Side-chain changes in a minibinder against ribonuclease VapC

The target is ribonuclease VapC: MMFLLDTNVISELRKAGDGKADANVTTWLSGTDATSFYISAVTIMELEFGILRVERRDAVQGARLRTWMDNHVLPEFSERTLPIDEVVALRCAQLHVPDPRPERDAYIAATALVHGMTVVTRNVVDFEPTGVAIINPWEAHL

The starting minibinder is: SLRERIRAKAVSLIEEFQERVAQNPELKYHPKIRQSMKNAAEILGIEPDGVLSVDFDKLDKLATSQIVYLIVIFEEALAAIDKIEQ

Folding the sequences together gives this model.
């Protein structure tokens, strides 16, 4: 089973390295093969946007996040970052009809649908209408 | 206990990593493998080369989520080794 991790799960991975991750997320991560973790190019953009904002307001914390982006996220996902290609874009358009959706969530859902992946996210409500398979690792499983 | 199972999984992965590098010592100079060693060493509070001979008692000082992140690091590192050696 392959998992497409939303931005909030990647942020929780950073907290795991600091010893501060949610206990349910920690349990889920321990039982899941990390080589099954994928991210969207949209998630890379969201992470970079957040880091750029922090760098403007708090240089010390910004540098910590930049180091984490450069040393952990980009190397760990270098072969498992999925692009927004023509197939994903066409599927994303289908999700907007008849009712448009938030654009970033629609691309993430479309990526997961194209690749047969489960979306891993705290924000289940944002993805339920798309028909994609969803796991919320902050909720107790089983 | 869950922590005991998590610790055992981390030990198993680190031992496998150590064996793979022992069989192919050039791996420790590969940028992806070197980065994995640096990341793990930071969590363990040791020097990067110390990962190859780590004292597993050091895991007992870590939060459970830090041990899980070590699992993530070494699962990725072992997959990278498989690809390098293809």
């Amino acid at each position: 089973m392959m998992f497409l991790l939303d931005t909030n799960v990647i942020s929780e991975l950073r907290k795991a390295g600091d010893g501060k991750a949610d206990a349910n997320v920690t349990t889920w991560l321990s039982g899941t093969d990390a080589t099954s973790f994928y991210i969207s190019a949209v998630t890379i953009m969201e992470l970079e946007f957040g880091i750029l904002r922090v760098e403007r307001r708090d240089a010390v914390q910004g540098a910590r996040l930049r180091t984490w982006m450069d040393n952990h996220v980009l190397p760990e996902f270098s072969e498992r970052t999925l692009p927004i290609d023509e197939v994903v874009a066409l599927r994303c358009a289908q999700l907007h009809v008849p009712d448009p959706r938030p654009e970033r969530d629609a691309y993430i859902a479309a990526t997961a649908l194209v690749h047969g992946m489960t979306v891993v996210t705290r924000n289940v409500v944002d993805f339920e209408p798309t028909g994609v398979a969803i796991i919320n690792p902050w909720e107790a499983h089983l | 206990s869950l922590r005991e199972r998590i610790r055992a999984k981390a030990v198993s992965l680190i031992e496998e990593f150590q064996e793979r590098v022992a069989q192919n010592p050039e791996l420790k100079y590969h940028p992806k493998i070197r980065q994995s060693m640096k990341n793990a060493a930071e969590i363990l509070g040791i020097e990067p080369d110390g990962v190859l001979s780590v004292d597993f008692d050091k895991l007992d000082k870590l939060a459970t989520s830090q041990i899980v992140y070590l699992i993530v690091i070494f699962e990725e590192a072992l997959a990278a080794i498989d690809k390098i050696e293809q």

Every structure and every shift in binding described here is predicted by computation rather than measured.

Trial 1 is K9->H. In the binder's first helix, K9 hydrogen-bonds to the backbone of target S30. How would you describe the impact on binding?

Prediction: Strongly negative, most likely. No reliable bound arrangement emerges, perhaps because histidine cannot match lysine's reach. The starting design remains the running best.

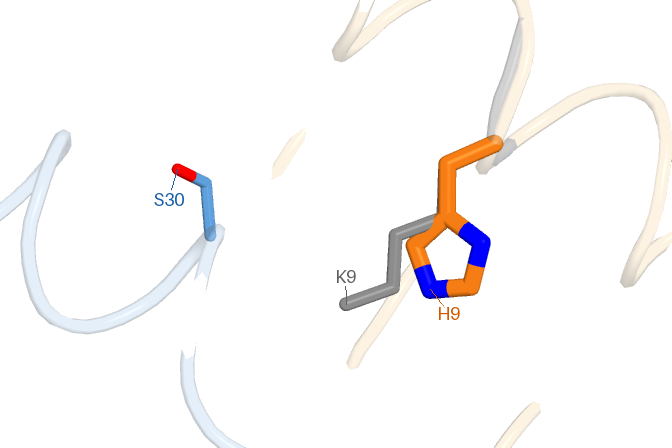
K9->H overlaid on the earlier pose near target S30, with the old side chain gray, the new one orange and the target blue. Each close-up shows one of several predicted models, with close polar atoms joined by dashes; the text counts only contacts that most of the models share.

Trial 2 is E75->L. Binder E75, in helix 6, rests against target A34 and hydrogen-bonds to its backbone, but lies near the similarly charged target D33. Is the change affinity-enhancing, affinity-reducing or affinity-neutral?

Prediction: Sharply affinity-reducing. The binder cannot be placed with confidence. Keeping a polar group here may matter more than relieving the repulsion.

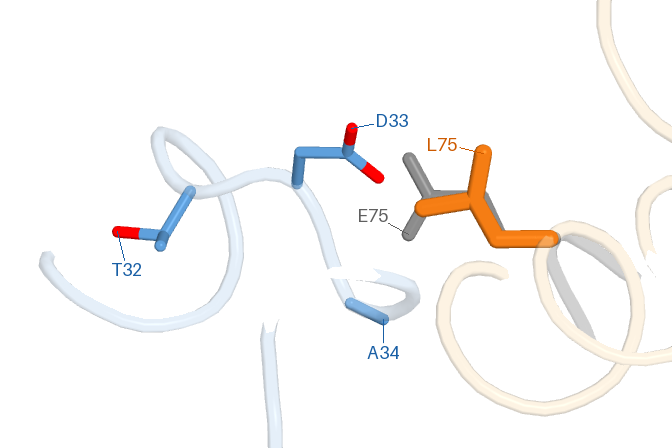
E75->L beside target T32, D33 and A34.

Trial 3 is K83->G. Binder K83, late in helix 6, forms a salt bridge with target E79. Is the effect on affinity positive, negative or null?

Prediction: Strongly negative, with no dependable pose. Glycine cannot pair with the acid and may also loosen the helix.

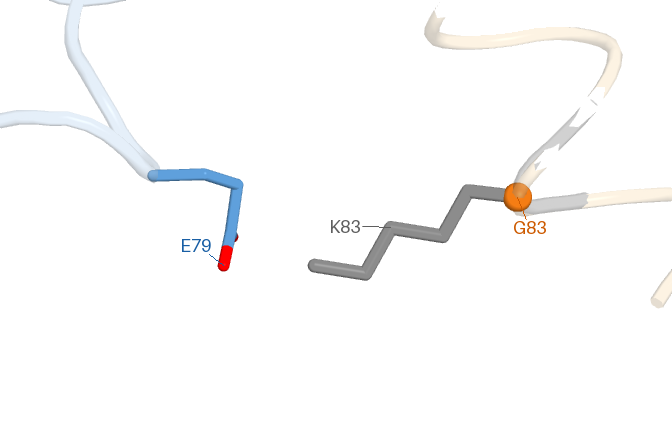
K83->G overlaid on the earlier pose near target E79.

Trial 4 is S65->E. Binder S65, early in helix 6, hydrogen-bonds to the backbone of target A16 and touches target A16 and T26. Does the variant hold on as well as before?

Prediction: No, it holds on less well. Glutamate additionally reaches target G19 and A21 but loses the hydrogen bond, while binder A63 parts from target G19 and binder Y69 from target A16. The site probably prefers a small hydrogen-bond donor.

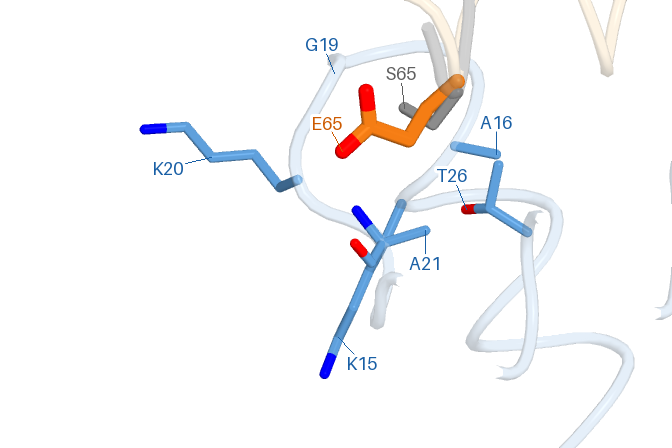
S65->E among target A16, G19, A21 and T26.

Trial 5 is V72->L. Binder V72, midway along helix 6, leans on target A34. What is the impact on binding?

Prediction: Positive, most likely. Leucine keeps target A34 and reaches target F37, suggesting that the longer side chain fills spare hydrophobic space. Binder E75 also gains contact with target D33, and binder E76 a salt bridge with target R80. This becomes the running best.

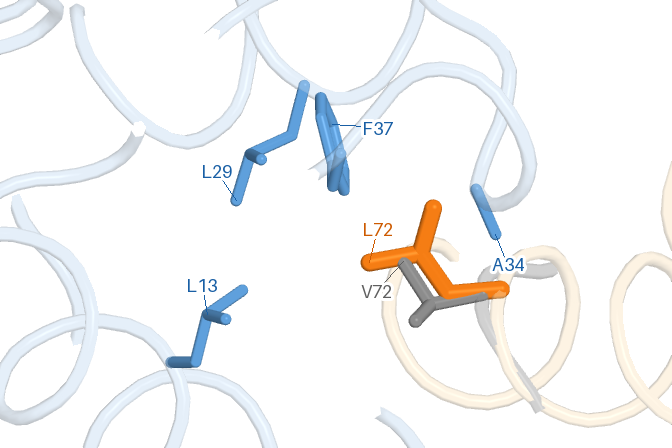
V72->L with target L13, L29, A34 and F37.

Trial 6 is T64->I. Binder T64, at the start of helix 6, only grazes target T26. Does the change enhance affinity, reduce it or leave it alone?

Prediction: It reduces affinity. Isoleucine makes the same glancing contact, and binder L2 loses target T27. The local contacts offer no clear explanation.

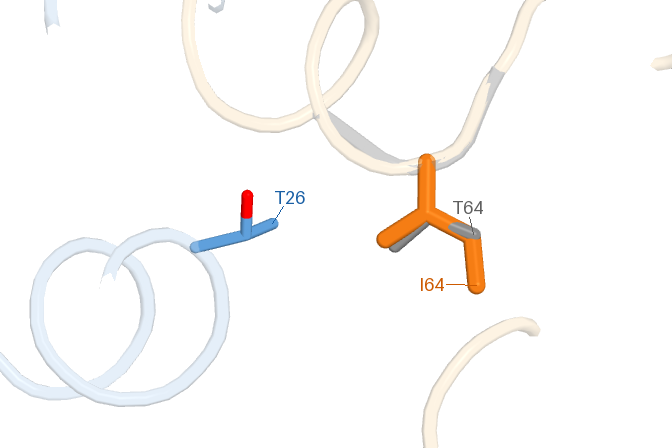
T64->I near target T26.

Trial 7 is N39->Q + A63->M + V68->E. Binder N39, in helix 3, hydrogen-bonds to target H72 and the backbone of target N71. The binder's loop residue A63 touches target G19, and its V68, in helix 6, lies against target T26, L29 and S30. Is the effect on affinity positive, negative or null?

Prediction: Strongly negative. The binder docks differently, with its M63 against target L13, A34, F37, E76 and F77, its E68 hydrogen-bonded to target H72, and its Q39 without a lasting partner. Putting a charge in valine's packed site could be responsible, but no change is isolated.

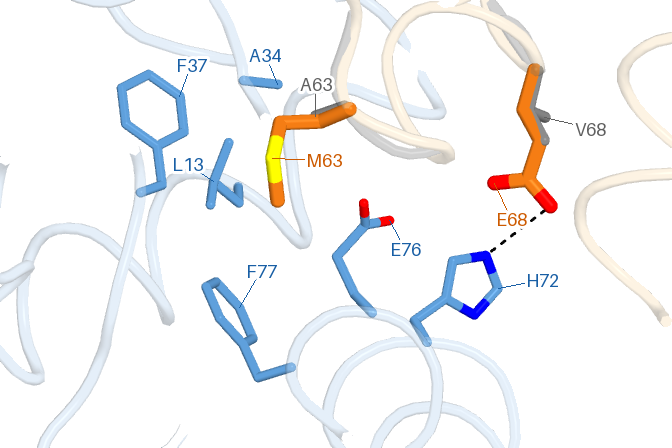
A63->M + V68->E near target L13, F37, H72 and F77, with the old binder overlaid on the new pose.

Trial 8 is L2->Y. Binder L2, in helix 1, sits against target T27. Does the variant keep its hold?

Prediction: No, it holds on far less well, and its placement is uncertain. The aromatic ring may be too bulky here.

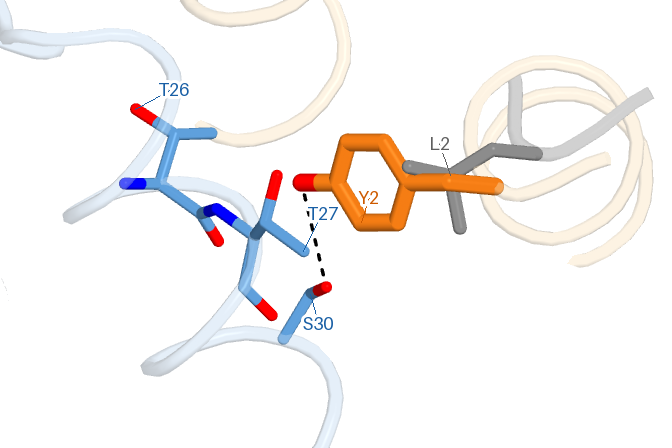
L2->Y beside target T26, T27 and S30.

Trial 9 is E76->Y. Binder E76, in helix 6, has a salt bridge with target R80. How would you describe the impact on binding?

Prediction: Positive, most likely. Tyrosine lies against target A34 and E76 and hydrogen-bonds to the A34 backbone, which plausibly outweighs the lost charge pair. Binder K32 gains a salt bridge with target E79 and binder E75 settles against target A34, though binder Y69 loses target L13. The change joins L72 in the running best.

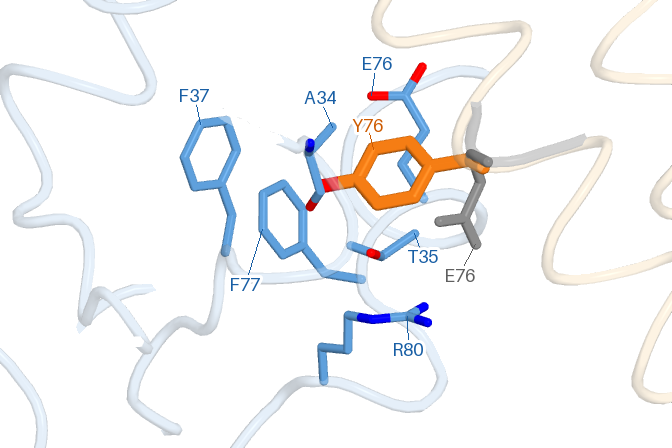
E76->Y with target A34, E76, F77 and R80.

Trial 10 is S65->H. Binder S65 still touches target T26 and bonds to the backbone of target A16. Is the change affinity-enhancing, affinity-reducing or affinity-neutral?

Prediction: Greatly affinity-reducing. No trustworthy pose is found. A ring probably cannot fit where serine places its hydroxyl.

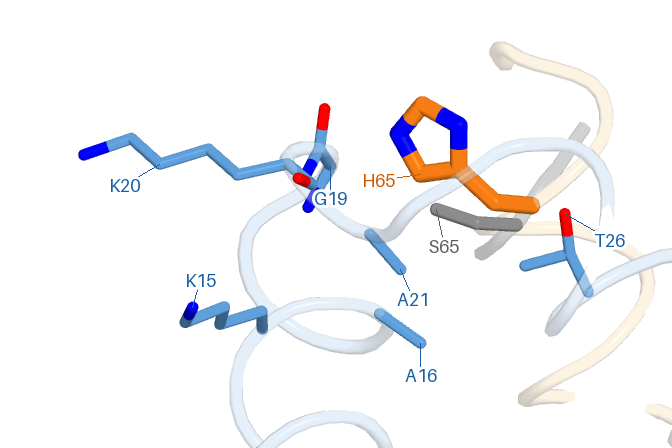
S65->H among target A16, G19, A21 and T26.

Trial 11 is I43->H + V68->I + Y69->N. Binder I43, in helix 3, brushes target G17, and binder V68 meets target T26, L29 and S30. Binder Y69, in helix 6, covers target A16, G17 and H72 and hydrogen-bonds to target H72 and E76. Is the effect on affinity positive, negative or null?

Prediction: Strongly negative, leaving the binding mode unresolved. Losing tyrosine's broad contact is a plausible cause, though the other changes may contribute.

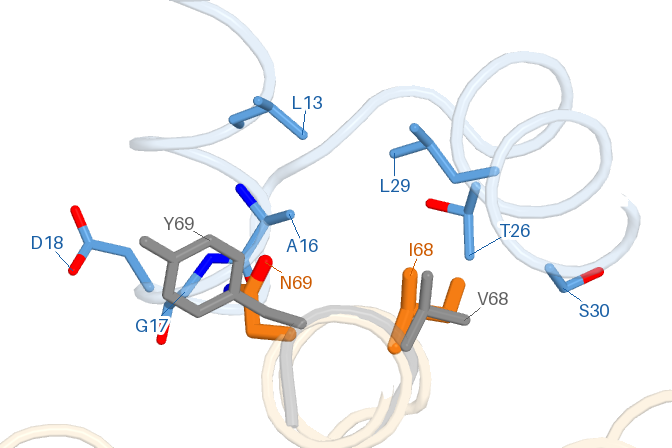
V68->I + Y69->N overlaid on the earlier pose near target A16, G17, T26 and L29.

Trial 12 is N39->M + S65->A + Y76->G. These binder residues hydrogen-bond to the target backbone at N71, A16 and A34, respectively. Does the variant hold on as well as the running best?

Prediction: No, less well. Binder M39 touches target H72, binder A65 meets target A16 and G19, and binder G76 hardly reaches the target. Binder Y69 also loses its bond to target E76, although binder Q35 gains one to target N71. The vanished backbone bonds probably matter, but their shares cannot be separated.

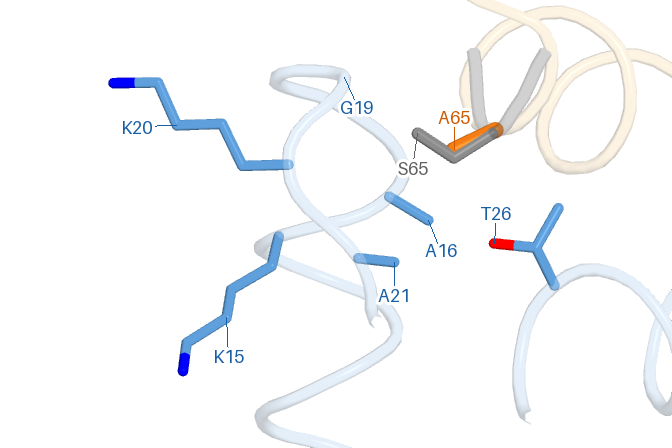
S65->A near target A16, G19 and T26.

Trial 13 is E42->Q. Binder E42, in helix 3, has no persistent contact with the target. What is the impact on binding?

Prediction: Negligible, most likely. Glutamine finds no partner either, so this charge seems unimportant. The change is not kept.

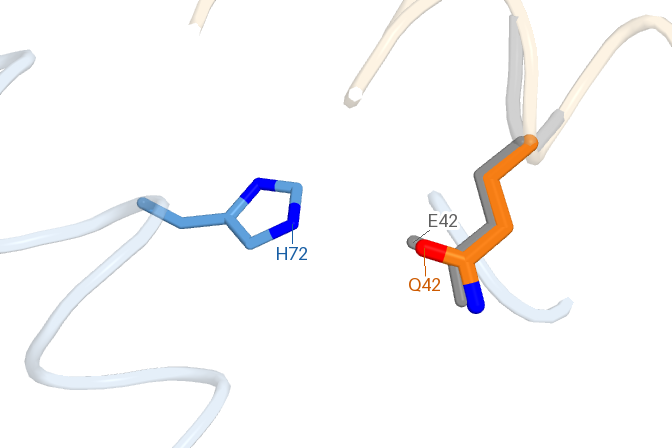
E42->Q with target H72.

Trial 14 is G50->D + E75->Q + Y76->W. Binder G50, in helix 4, makes no lasting target contact. Binder E75 touches target D33 and A34, binder Y76 touches target A34 and E76, and both bond to the A34 backbone. Is the combination affinity-enhancing, affinity-reducing or affinity-neutral?

Prediction: Affinity-enhancing. The backbone bonds survive and tryptophan adds target F77, while binder D50 stays unengaged and binder Y69 loses its bond to target E76. Less repulsion from target D33 and broader aromatic packing may both help, though neither is tested alone. All three changes enter the running best.

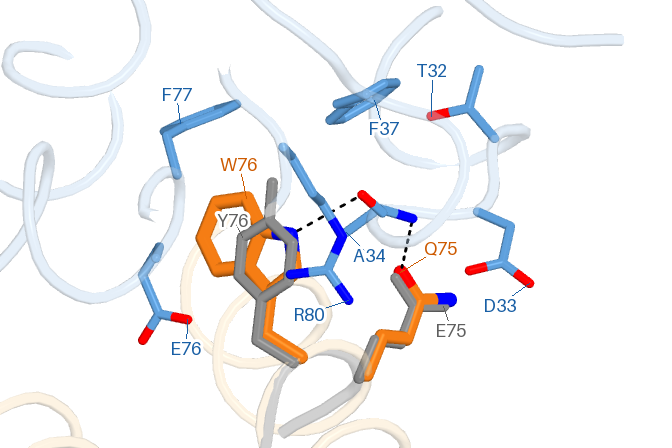
E75->Q + Y76->W with target D33, A34, E76 and F77.

Trial 15 is K32->R. Binder K32, in helix 3, now only skims target P75, E76 and S78. Is the effect on affinity positive, negative or null?

Prediction: About null. Arginine bonds to the backbone of target P75 and forms a salt bridge with target E76, gains perhaps offset by the cost of shedding water. Lysine stays.

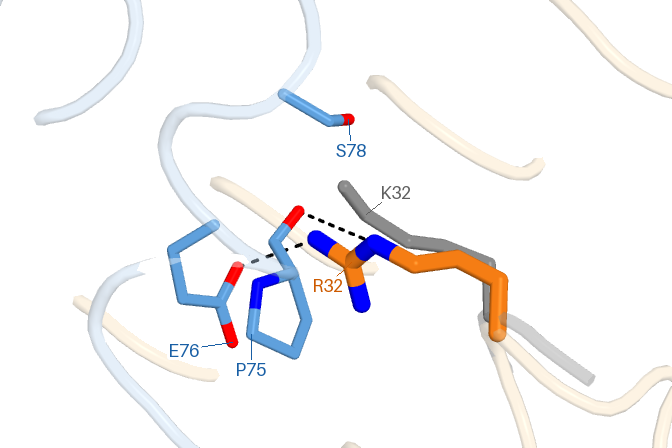
K32->R near target P75, E76 and S78.

Trial 16 is K32->H, replacing the same loosely engaged binder lysine. Does the variant hold on as well as before?

Prediction: Yes, about as well. Histidine touches and hydrogen-bonds to target E76, again suggesting that contacts from this position add little. It is not carried forward.

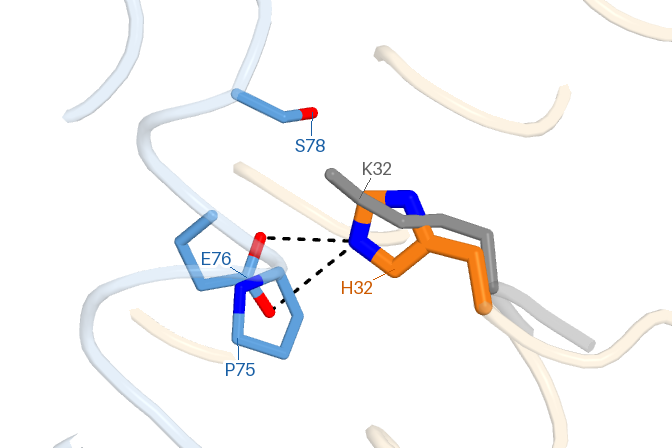
K32->H near target P75, E76 and S78.

Trial 17 is Q35->N. Binder Q35, in helix 3, rests on target N71. How would you describe the impact on binding?

Prediction: Negligible, most likely. The shorter amide trades packing for a hydrogen bond to the backbone of target N71, apparently an even exchange. Glutamine stays.

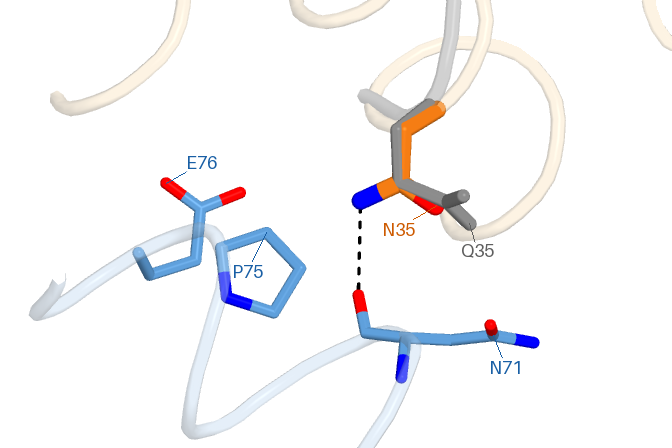
Q35->N with target N71, P75 and E76.

Trial 18 is S65->F, replacing the binder serine that bonds to target A16 and touches target T26. Does it enhance affinity, reduce it or leave it alone?

Prediction: It reduces affinity. Phenylalanine spreads over target K15, A16, A21, T26 and L29, but serine's bond is gone. Binder Q66 loses its backbone bond to target A16 and its contact with target D18, and binder A63 leaves target G19. The ring seems to wedge its neighbours away.

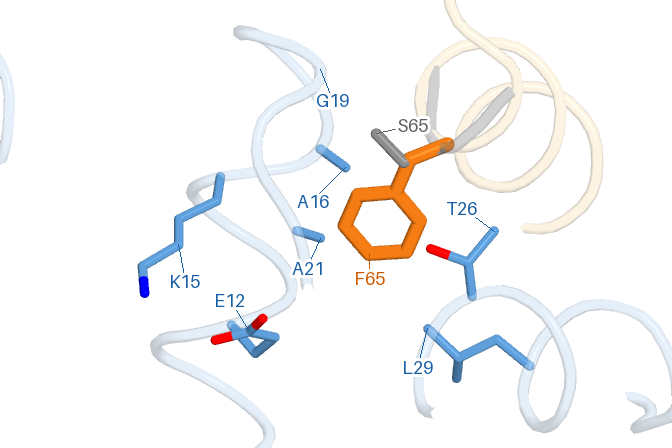
S65->F among target K15, A16, A21, T26 and L29.

Trial 19 is A79->E. Binder A79, in helix 6, scarcely reaches target T35 and R80. Is the effect on affinity positive, negative or null?

Prediction: Roughly null. Glutamate touches target T35 and forms a salt bridge with target R80, which may only repay the cost of ordering a flexible side chain. Alanine stays.

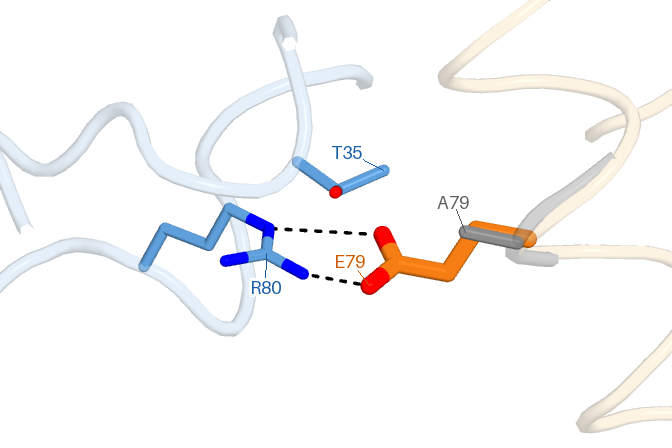
A79->E beside target T35 and R80.

The best design overall comes from trial 14 and carries G50->D + V72->L + E75->Q + E76->W. It is predicted to bind far better than the start, with a confidently modelled interface.

Its sequence is: SLRERIRAKAVSLIEEFQERVAQNPELKYHPKIRQSMKNAAEILGIEPDDVLSVDFDKLDKLATSQIVYLILIFQWALAAIDKIEQ

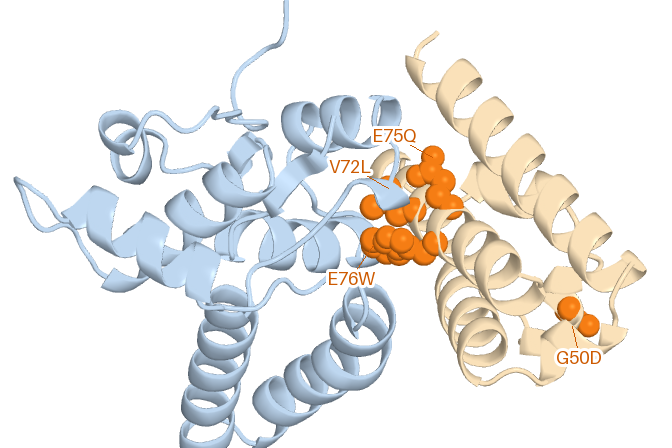
The final complex, with the target pale blue, the binder pale orange and side chains that differ from the start as orange spheres.

The predictions favor an interface carried by binder helix 6. At its near end, they favor a small serine at 65, which along with binder Q66 bonds to the backbone of target A16, with binder V68 and Y69 left in place. Further along, they favor leucine at 72 to reach target F37, a polar residue at 75, possibly best uncharged beside target D33, and an aromatic hydrogen-bond donor at 76 facing target A34. Lysine at 83 pairs with target E79. Binder L2 and K9 give support at target T27 and S30, as does binder N39 at target N71 and H72.

They argue against larger residues at binder position 65, tyrosine at 2, histidine at 9, isoleucine at 64, leucine at 75 and glycine at 83. New polar contacts from binder positions 32, 35 and 79 bring no clear predicted gain. What the predictions favor is added hydrophobic contact around target A34, F37 and F77 that preserves the hydrogen bonds to the target's backbone.